# A nanobody against a YcgL domain

This site asks a binder to cover greasy side chains without stranding the polar groups among them. It combines a helix that mixes leucines with charges, a strand bearing tyrosines, and a loop with phenylalanine and proline. It belongs to the YcgL domain-containing protein KDI52_06565, from a Xanthomonadales bacterium.

Target sequence: MICQVYRSDTKEGLYLYLSDNEQIEDLQPELLKLIGKYTHVMELDLNSRSQLAQADIEKVKQSLSENGYYLQFPPDPVKNVLKYT

Starting nanobody: DVQLVESGGGLVNPGGSLRLSCAASGRNVSDYAMGWFRQAPGKEREFVVAINAYGYTIDAVSLEGRFTISRDNAKNTVYLQINSLRPEDTAVYYCASSDGVGGLLGLNPSNYAYWGQGTLVTVSS

A model of the two together, with the target as the first chain:
């Protein structure tokens, strides 16, 4: 499964994974507003990449199959560490 | 067993404001994507707003920013604030929760596995 990876230039840490048969210009206006300015980063083959965590790969594949895209947001370290410890 | 229960619907005058509530059980709203949809008679279910576990929100462009999602993690409740109500806002409003963990910001009903019963908002003409 091939996807195209874009980085938001306006929201630090936000990445868009886009199905190879989709064009970023054709995304719903809500998504384009969220992403803002963007830069293409890489093409990624999700079946051959061993460096992504297994759970992250499965989330991305599922979203690409269902929606044509996947949004990756930076986690909140305070929420993940302090709120649960 | 995930349950979502909407409340706060009713009859309102044009130009008014209304806050809908979605009380959740069986999961923490802070861990999932939560969304509001609406369905007017004879129309398909329409996306309104969503919030993900990281606090990022997305709203329908056609609604011109009149709809705001928020949540109260202590009450395990999600809210929809509706301002400047118009007759075309008359619909059944549904709360929804994603199946997976909460990084998703879905615009489609198929992105959500769990749905409330809906609450009716009627705006007089």
């Amino acid at each position: 499964m091939i996807c195209q990876v874009y980085r938001s230039d306006t929201k630090e840490g936000l990445y868009l994974y886009l199905s190879d048969n989709e064009q970023i210009e054709d995304l719903q206006p809500e998504l384009l507003k969220l992403i803002g300015k963007y830069t293409h980063v890489m093409e990624l083959d999700l079946n051959s990449r061993s460096q992504l965590a297994q759970a992250d790969i499965e989330k991305v594949k599922q979203s690409l199959s269902e929606n044509g895209y996947y949004l990756q947001f930076p986690p909140d370290p305070v929420k993940n560490v302090l709120k649960y410890t | 067993d995930v349950q979502l229960v909407e409340s706060g619907g009713g009859l309102v005058n044009p130009g008014g404001s209304l806050r809908l509530s979605c009380a959740a059980s069986g999961r923490n709203v802070s861990d999932y994507a939560m969304g509001w949809f609406r369905q007017a008679p004879g129309k398909e279910r329409e996306f309104v707003v969503a919030i993900n576990a990281y606090g990022y929100t997305i709203d329908a462009v056609s609604l011109e920013g009149r709809f705001t999602i928020s949540r109260d993690n202590a009450k395990n409740t999600v809210y929809l604030q509706i301002n400047s109500l118009r007759p075309e806002d008359t619909a059944v409003y549904y709360c929804a929760s994603s199946d997976g963990v909460g990084g998703l910001l879905g615009l489609n009903p198929s992105n959500y596995a769990y749905w409330g019963q809906g609450t009716l908002v009627t705006v007089s003409s």

All structures and binding effects here are predictions from computer-generated interfaces, and none is measured. Numbering runs sequentially along each chain, without an antibody scheme. Mutations are always in the binder, and each design is built on and compared with the best design so far.

## CDR2 and its neighbours at the helix and loop

I58Q+G103R changes I58 in CDR2, which rests on target E30 and L31, and G103 in CDR3, which grazes target F73. My read on the prediction is a loss in affinity. The model cannot place this variant reliably. Glutamine may suit the leucine surface poorly, or arginine may crowd F73.

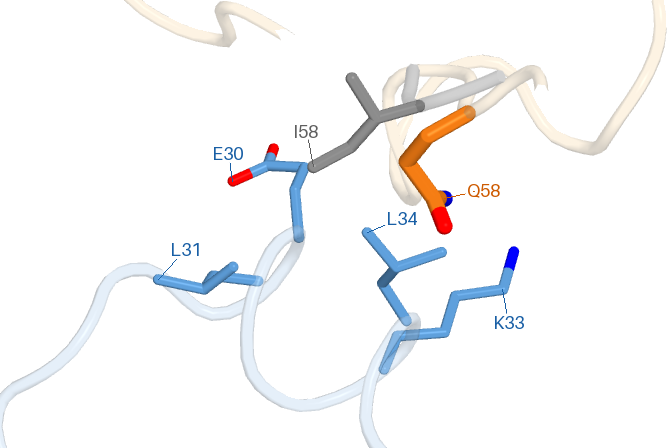
I58Q near target E30, L31, K33 and L34, with the old side chain gray, the new one orange and target residues blue. In every panel, a dashed line is a polar contact in that particular model; only those that persist from model to model count as bonds in the text.

Y54L+L107V replaces Y54, which lies against target F73 and P75, and L107, which contacts target Q28, E30 and L31. The predicted affinity trails that of the best design so far, and the new contacts are uncertain. Both side chains shrink, but the cost cannot be assigned to either.

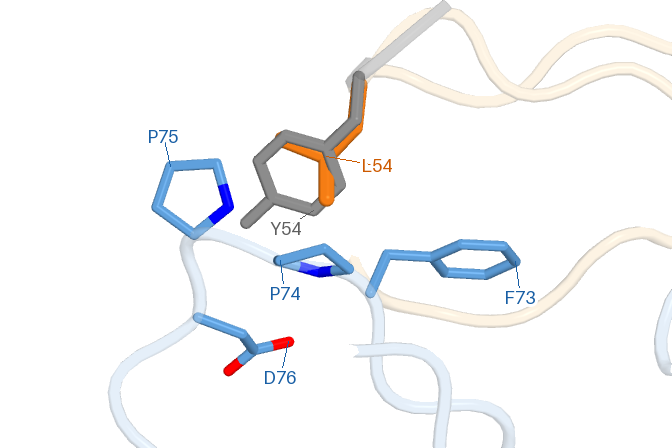
Y54L near target F73, P74, P75 and D76.

A53S adds a hydroxyl to a CDR2 residue with no lasting target contact. Modelled binding resembles that of the best design so far. Serine also stays clear of the target, which probably explains the indifference. Ties like this are not carried forward.

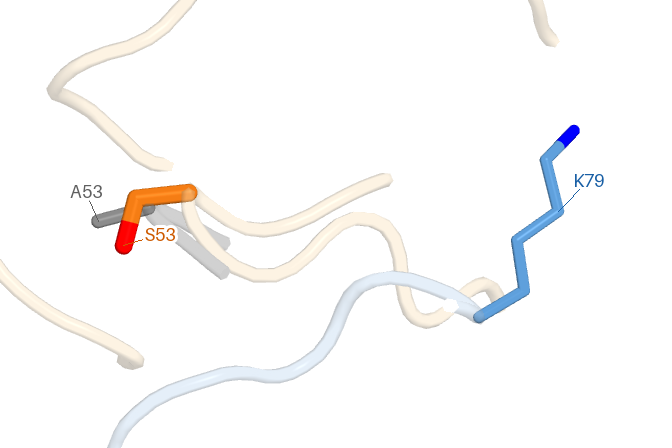
A53S with target K79.

L107W puts a large ring system where leucine meets target Q28, E30 and L31. Carrying it, the nanobody is predicted to bind more weakly. No dependable pose emerges, but this lone mutation suggests that tryptophan is too bulky for the space beside the helix.

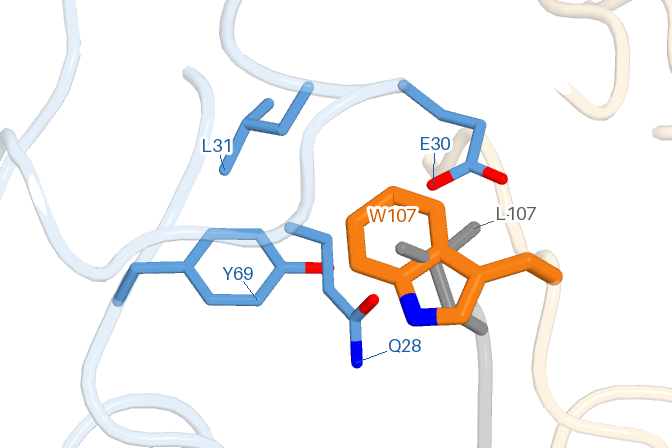
L107W near target Q28, E30, L31 and Y69.

S30R+Y54L changes S30 in CDR1, which brushes target Y84, and again removes the ring lying on target F73 and P75. The computed result reads as no real difference, with the geometry unresolved. Y54 therefore seems replaceable, unless the arginine offsets its loss.

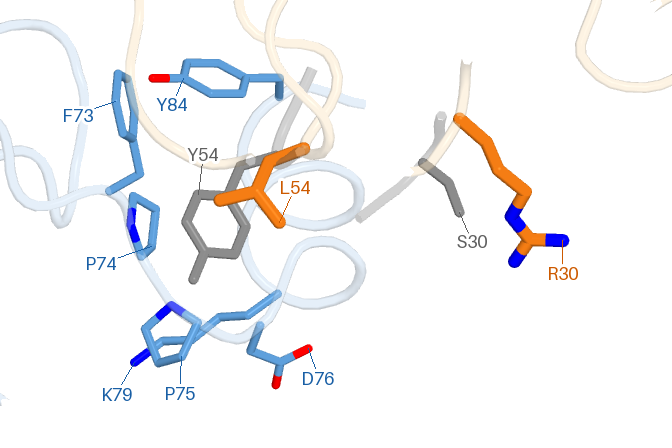
Y54L and S30R near target F73, P75, K79 and Y84.

Y56F+D59R alters Y56, which leans on target F73, and D59, which forms a salt bridge with target K33. The expected affinity falls below that of the best design so far. The pose is unreliable. Arginine could repel the lysine that aspartate attracted, though the missing tyrosine hydroxyl may also matter.

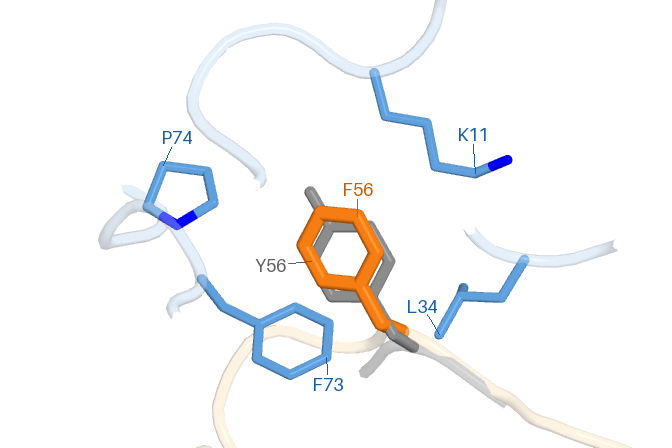
Y56F near target K11, L34, F73 and P74.

G106S+L107I changes a glycine with no stable target contact and the leucine against target Q28, E30 and L31. Predicted binding trails the best design so far, and the model does not settle on an arrangement. Serine restricts the backbone more than glycine, and isoleucine branches closer to it than leucine, so together they might distort CDR3.

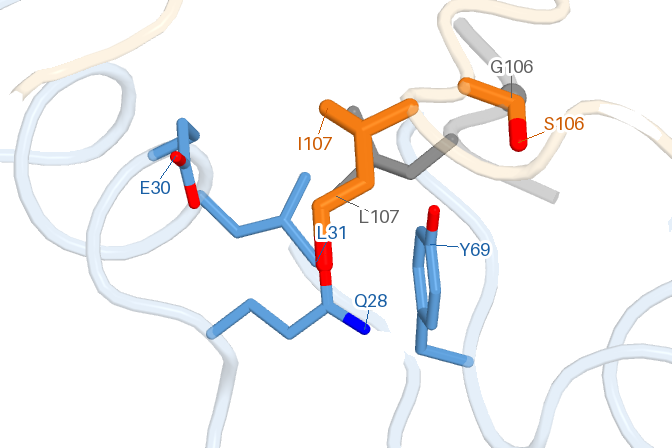
L107I and G106S near target Q28, E30, L31 and Y69.

Y54W+Y56D replaces both tyrosines on target F73, of which Y54 also reaches target P75. With this pair, the nanobody is a weaker binder in the model. Its contacts cannot be trusted. Aspartate is a poor partner for a nonpolar ring, although the larger tryptophan could share the blame.

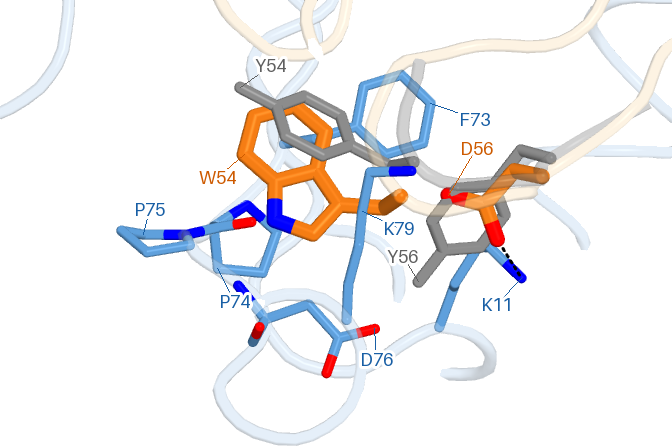
Y54W and Y56D near target F73, P74, P75 and D76.

## The polar rim and CDR1

N111Q lengthens the CDR3 amide that hydrogen-bonds to target N67. I read the prediction as no real change in affinity. Glutamine offers the same bonding groups, but the pose is too uncertain to show whether it uses them.

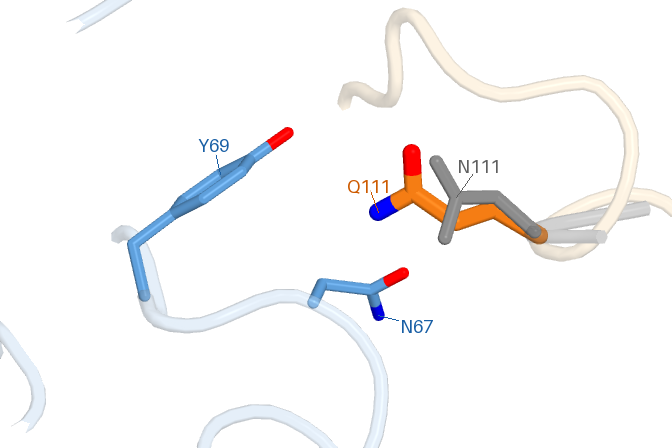
N111Q near target N67 and Y69.

D31N+N111F neutralizes a CDR1 residue that makes no consistent contact and replaces the amide bonded to target N67. The computed affinity about equals that of the best design so far, without a clear pose. Phenylalanine cannot make that hydrogen bond, so the bond appears dispensable here, or its loss is compensated.

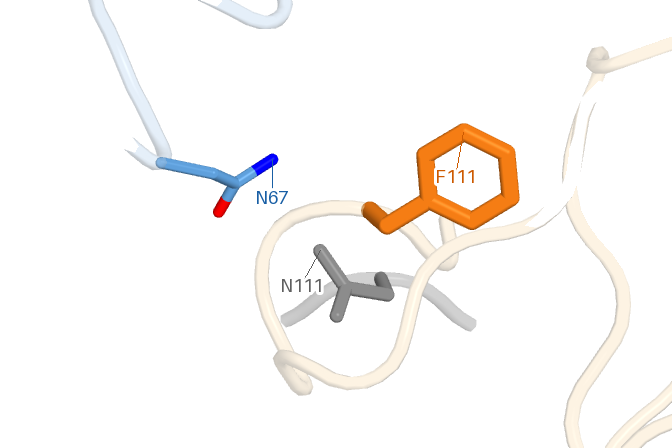
N111F near target N67.

S30D places a negative charge where serine just reaches target Y84. Binding by this variant is modelled as similar to the best design so far. Its placement is doubtful, but ties with both aspartate and, in a pair, arginine suggest that position 30 contributes little.

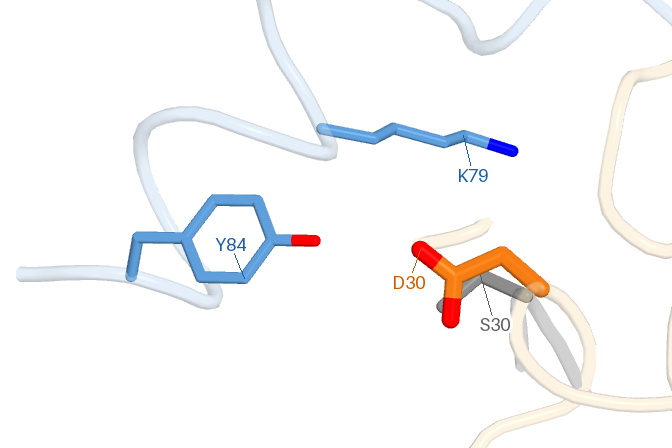
S30D near target K79 and Y84.

## Around target F73

G103S+L104F changes G103, which skims target F73, and L104, which lightly touches target S63 and N67. Carrying both, the nanobody is predicted to bind more strongly, and this becomes the best design so far. S103 packs against target Q72 and hydrogen-bonds to the backbone of F73, while F104 only brushes target S63, N67 and Y70. The new bond is a plausible source of the gain, though neither mutation is tested alone. The salt bridge from binder D59 to target K33 disappears, so it seems unnecessary in this design.

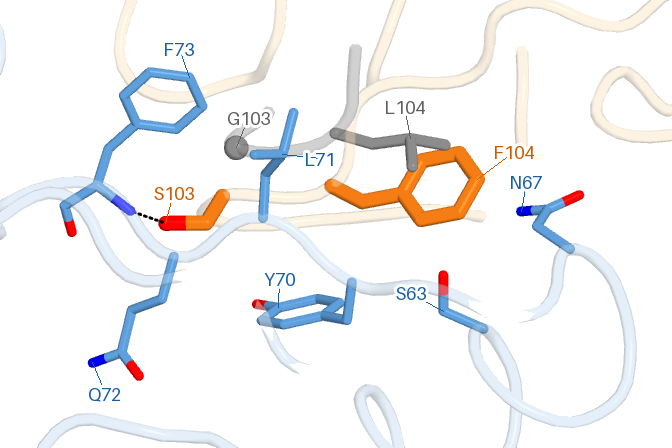
G103S and L104F near target S63, N67, Y70, Q72 and F73.

G55Q+Y56R changes a glycine with no regular contact and Y56, which now rests on target F73 and P74 and hydrogen-bonds to the P74 backbone. My read on the prediction is a large loss in affinity. No credible pose results. Arginine may fail to reproduce the ring's packing, and glutamine may strain the CDR2 turn.

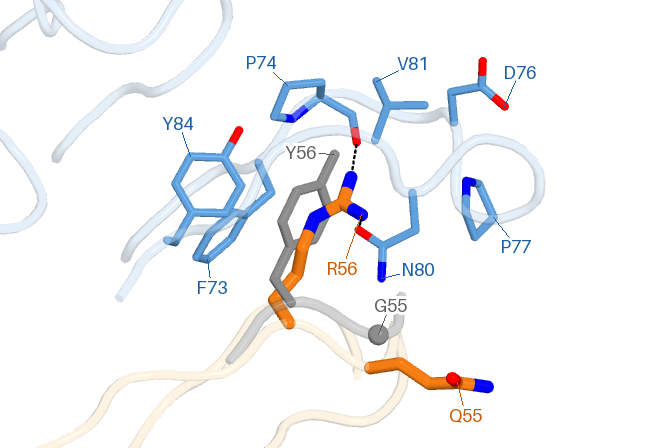
Y56R and G55Q near target F73, P74, D76 and P77.

D59Y+S103R replaces D59, now only grazing target E30, and the serine that meets target Q72 and the F73 backbone. The predicted affinity lies far below that of the best design so far, and the contacts are unresolved. Both designs with R103 lose ground, which hints that a long, charged side chain does not fit here, although each includes another mutation.

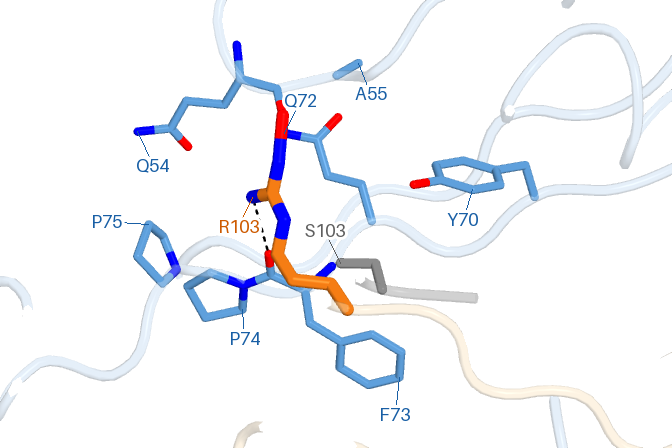
S103R near target Y70, Q72, F73 and P74.

## The helix, the strand and the adjoining loop

L107V+S110R shortens the leucine now against target Q28 and L31 and changes a serine with no persistent contact. Modelled binding surpasses the best design so far, and both mutations are kept. V107 sits on target Q28 and E30, while R110 finds no steady partner.

The whole pose shifts. Binder Y54 gains packing on target F73 as binder L105 loses it, and binder V101 meets target Y70. The hydrogen bond from S103 moves from the backbone of target F73 to that of L71. Valine may allow this reseating, but it was also in an earlier losing pair, so any benefit seems to depend on context. An indirect effect of R110 remains possible.

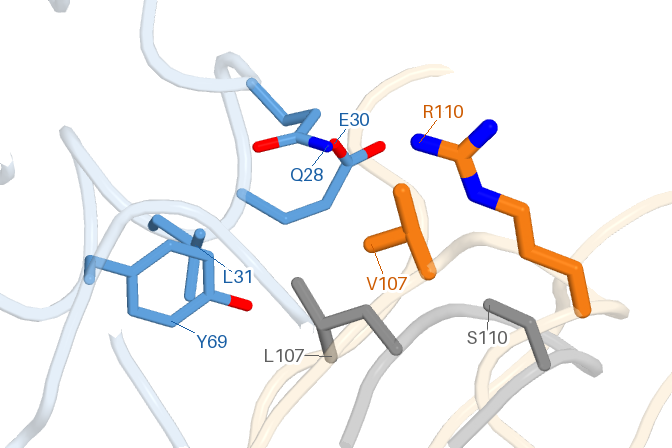
L107V and S110R near target Q28, E30, L31 and Y69.

N52W+Y56L changes N52, at the fringe of target F73, and Y56, which lies against that ring. With these mutations, the nanobody is expected to be a far weaker binder. The model offers no trustworthy placement. Leucine may cover F73 less well than tyrosine, or tryptophan may crowd it.

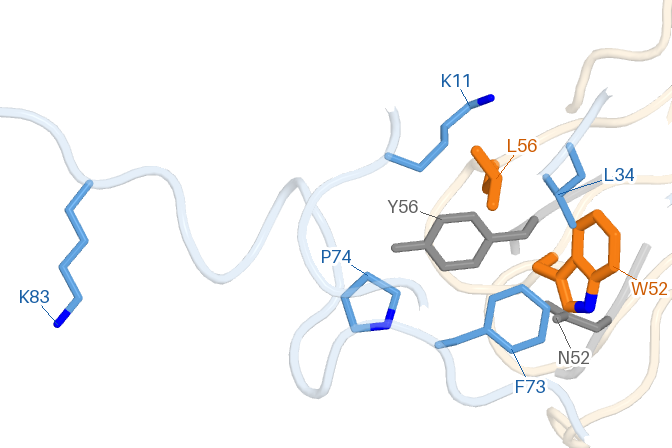
Y56L and N52W near target K11, L34, F73 and P74.

S103T adds a methyl to the serine that hydrogen-bonds to the backbone of target L71 and packs on target F73. The prediction reads as a loss in affinity. Threonine keeps both interactions, while binder Y54 loses touch with target P75. The methyl may nudge a tight fit, but the contacts do not clearly explain the result.

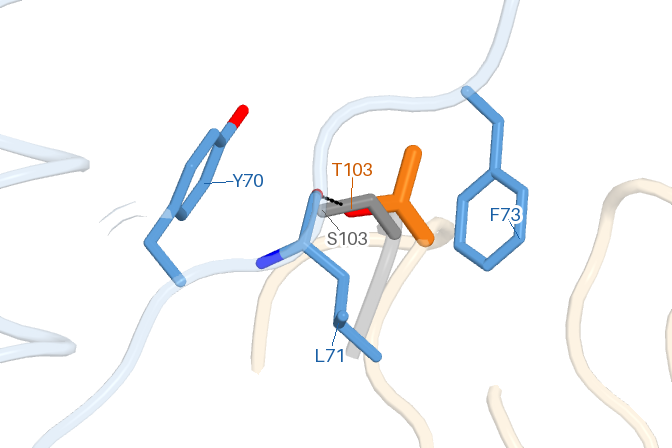
S103T near target Y70, L71 and F73.

N111Q returns on the updated background, where asparagine still hydrogen-bonds to target N67. The computed affinity exceeds that of the best design so far, and the mutation is kept. Q111 bonds to both target N67 and Y69, although binder Y54 loses target P75 and binder F104 loses target Y69. The longer side chain probably supplies the needed reach. Since the same mutation tied earlier, its value appears to depend on the intervening CDR3 changes.

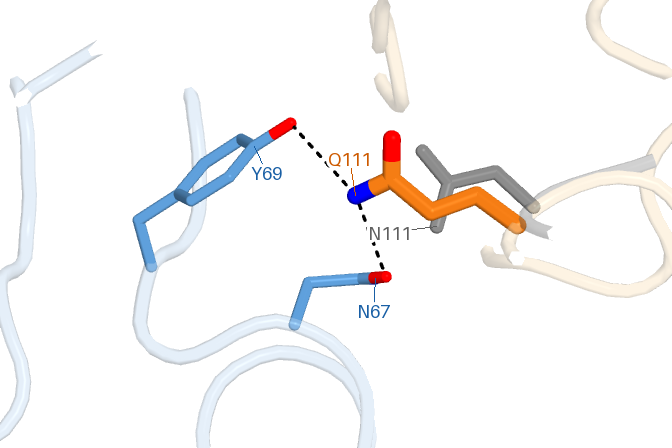
N111Q near target N67 and Y69.

## What this target wants

The best design overall carries G103S+L104F+L107V+S110R+N111Q. It is predicted to bind far better than the starting nanobody, and its interface is modelled with confidence.

Its sequence: DVQLVESGGGLVNPGGSLRLSCAASGRNVSDYAMGWFRQAPGKEREFVVAINAYGYTIDAVSLEGRFTISRDNAKNTVYLQINSLRPEDTAVYYCASSDGVGSFLGVNPRQYAYWGQGTLVTVSS

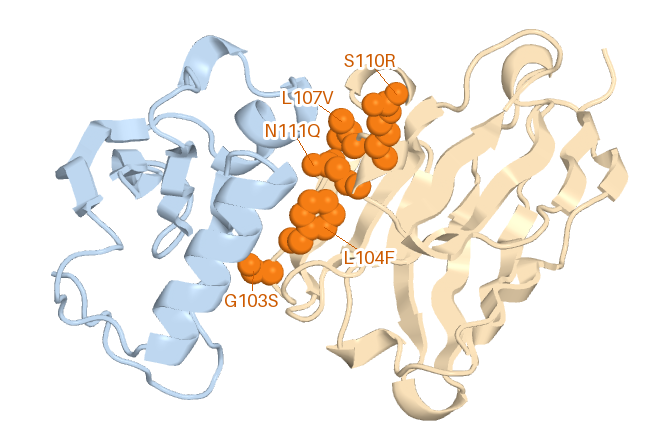
The whole final complex, with the target pale blue, the binder pale orange and side chains that differ from the start as orange spheres.

The predictions favor a CDR3 that hydrogen-bonds along the target strand. That means a small serine at 103 for the backbone of target L71, the L105 backbone paired with target Y69, and a glutamine at 111 spanning target N67 and Y69. Nonpolar side chains flank these bonds, with binder V101 on target K59 and Y70 and binder F104 on target N67.

At target F73, the favored design keeps binder Y54 and Y56. Every design replacing Y56 fares worse, though always alongside another mutation, while Y54 seems more negotiable. At the helix, it uses hydrophobic side chains: binder F47, I58, V61 and V107 all lie against target E30, and V61 also makes a backbone hydrogen bond there. The original salt bridge to target K33 appears dispensable, and binder positions 30 and 53 show little preference among the residues tried.

The predictions argue against tryptophan at 107 and threonine at 103 and, less directly, against arginine at 103 or giving up the tyrosine at 56. They favor compact side chains at 103 and 107, with the longer amide at 111 paying off once the rest of CDR3 is in place.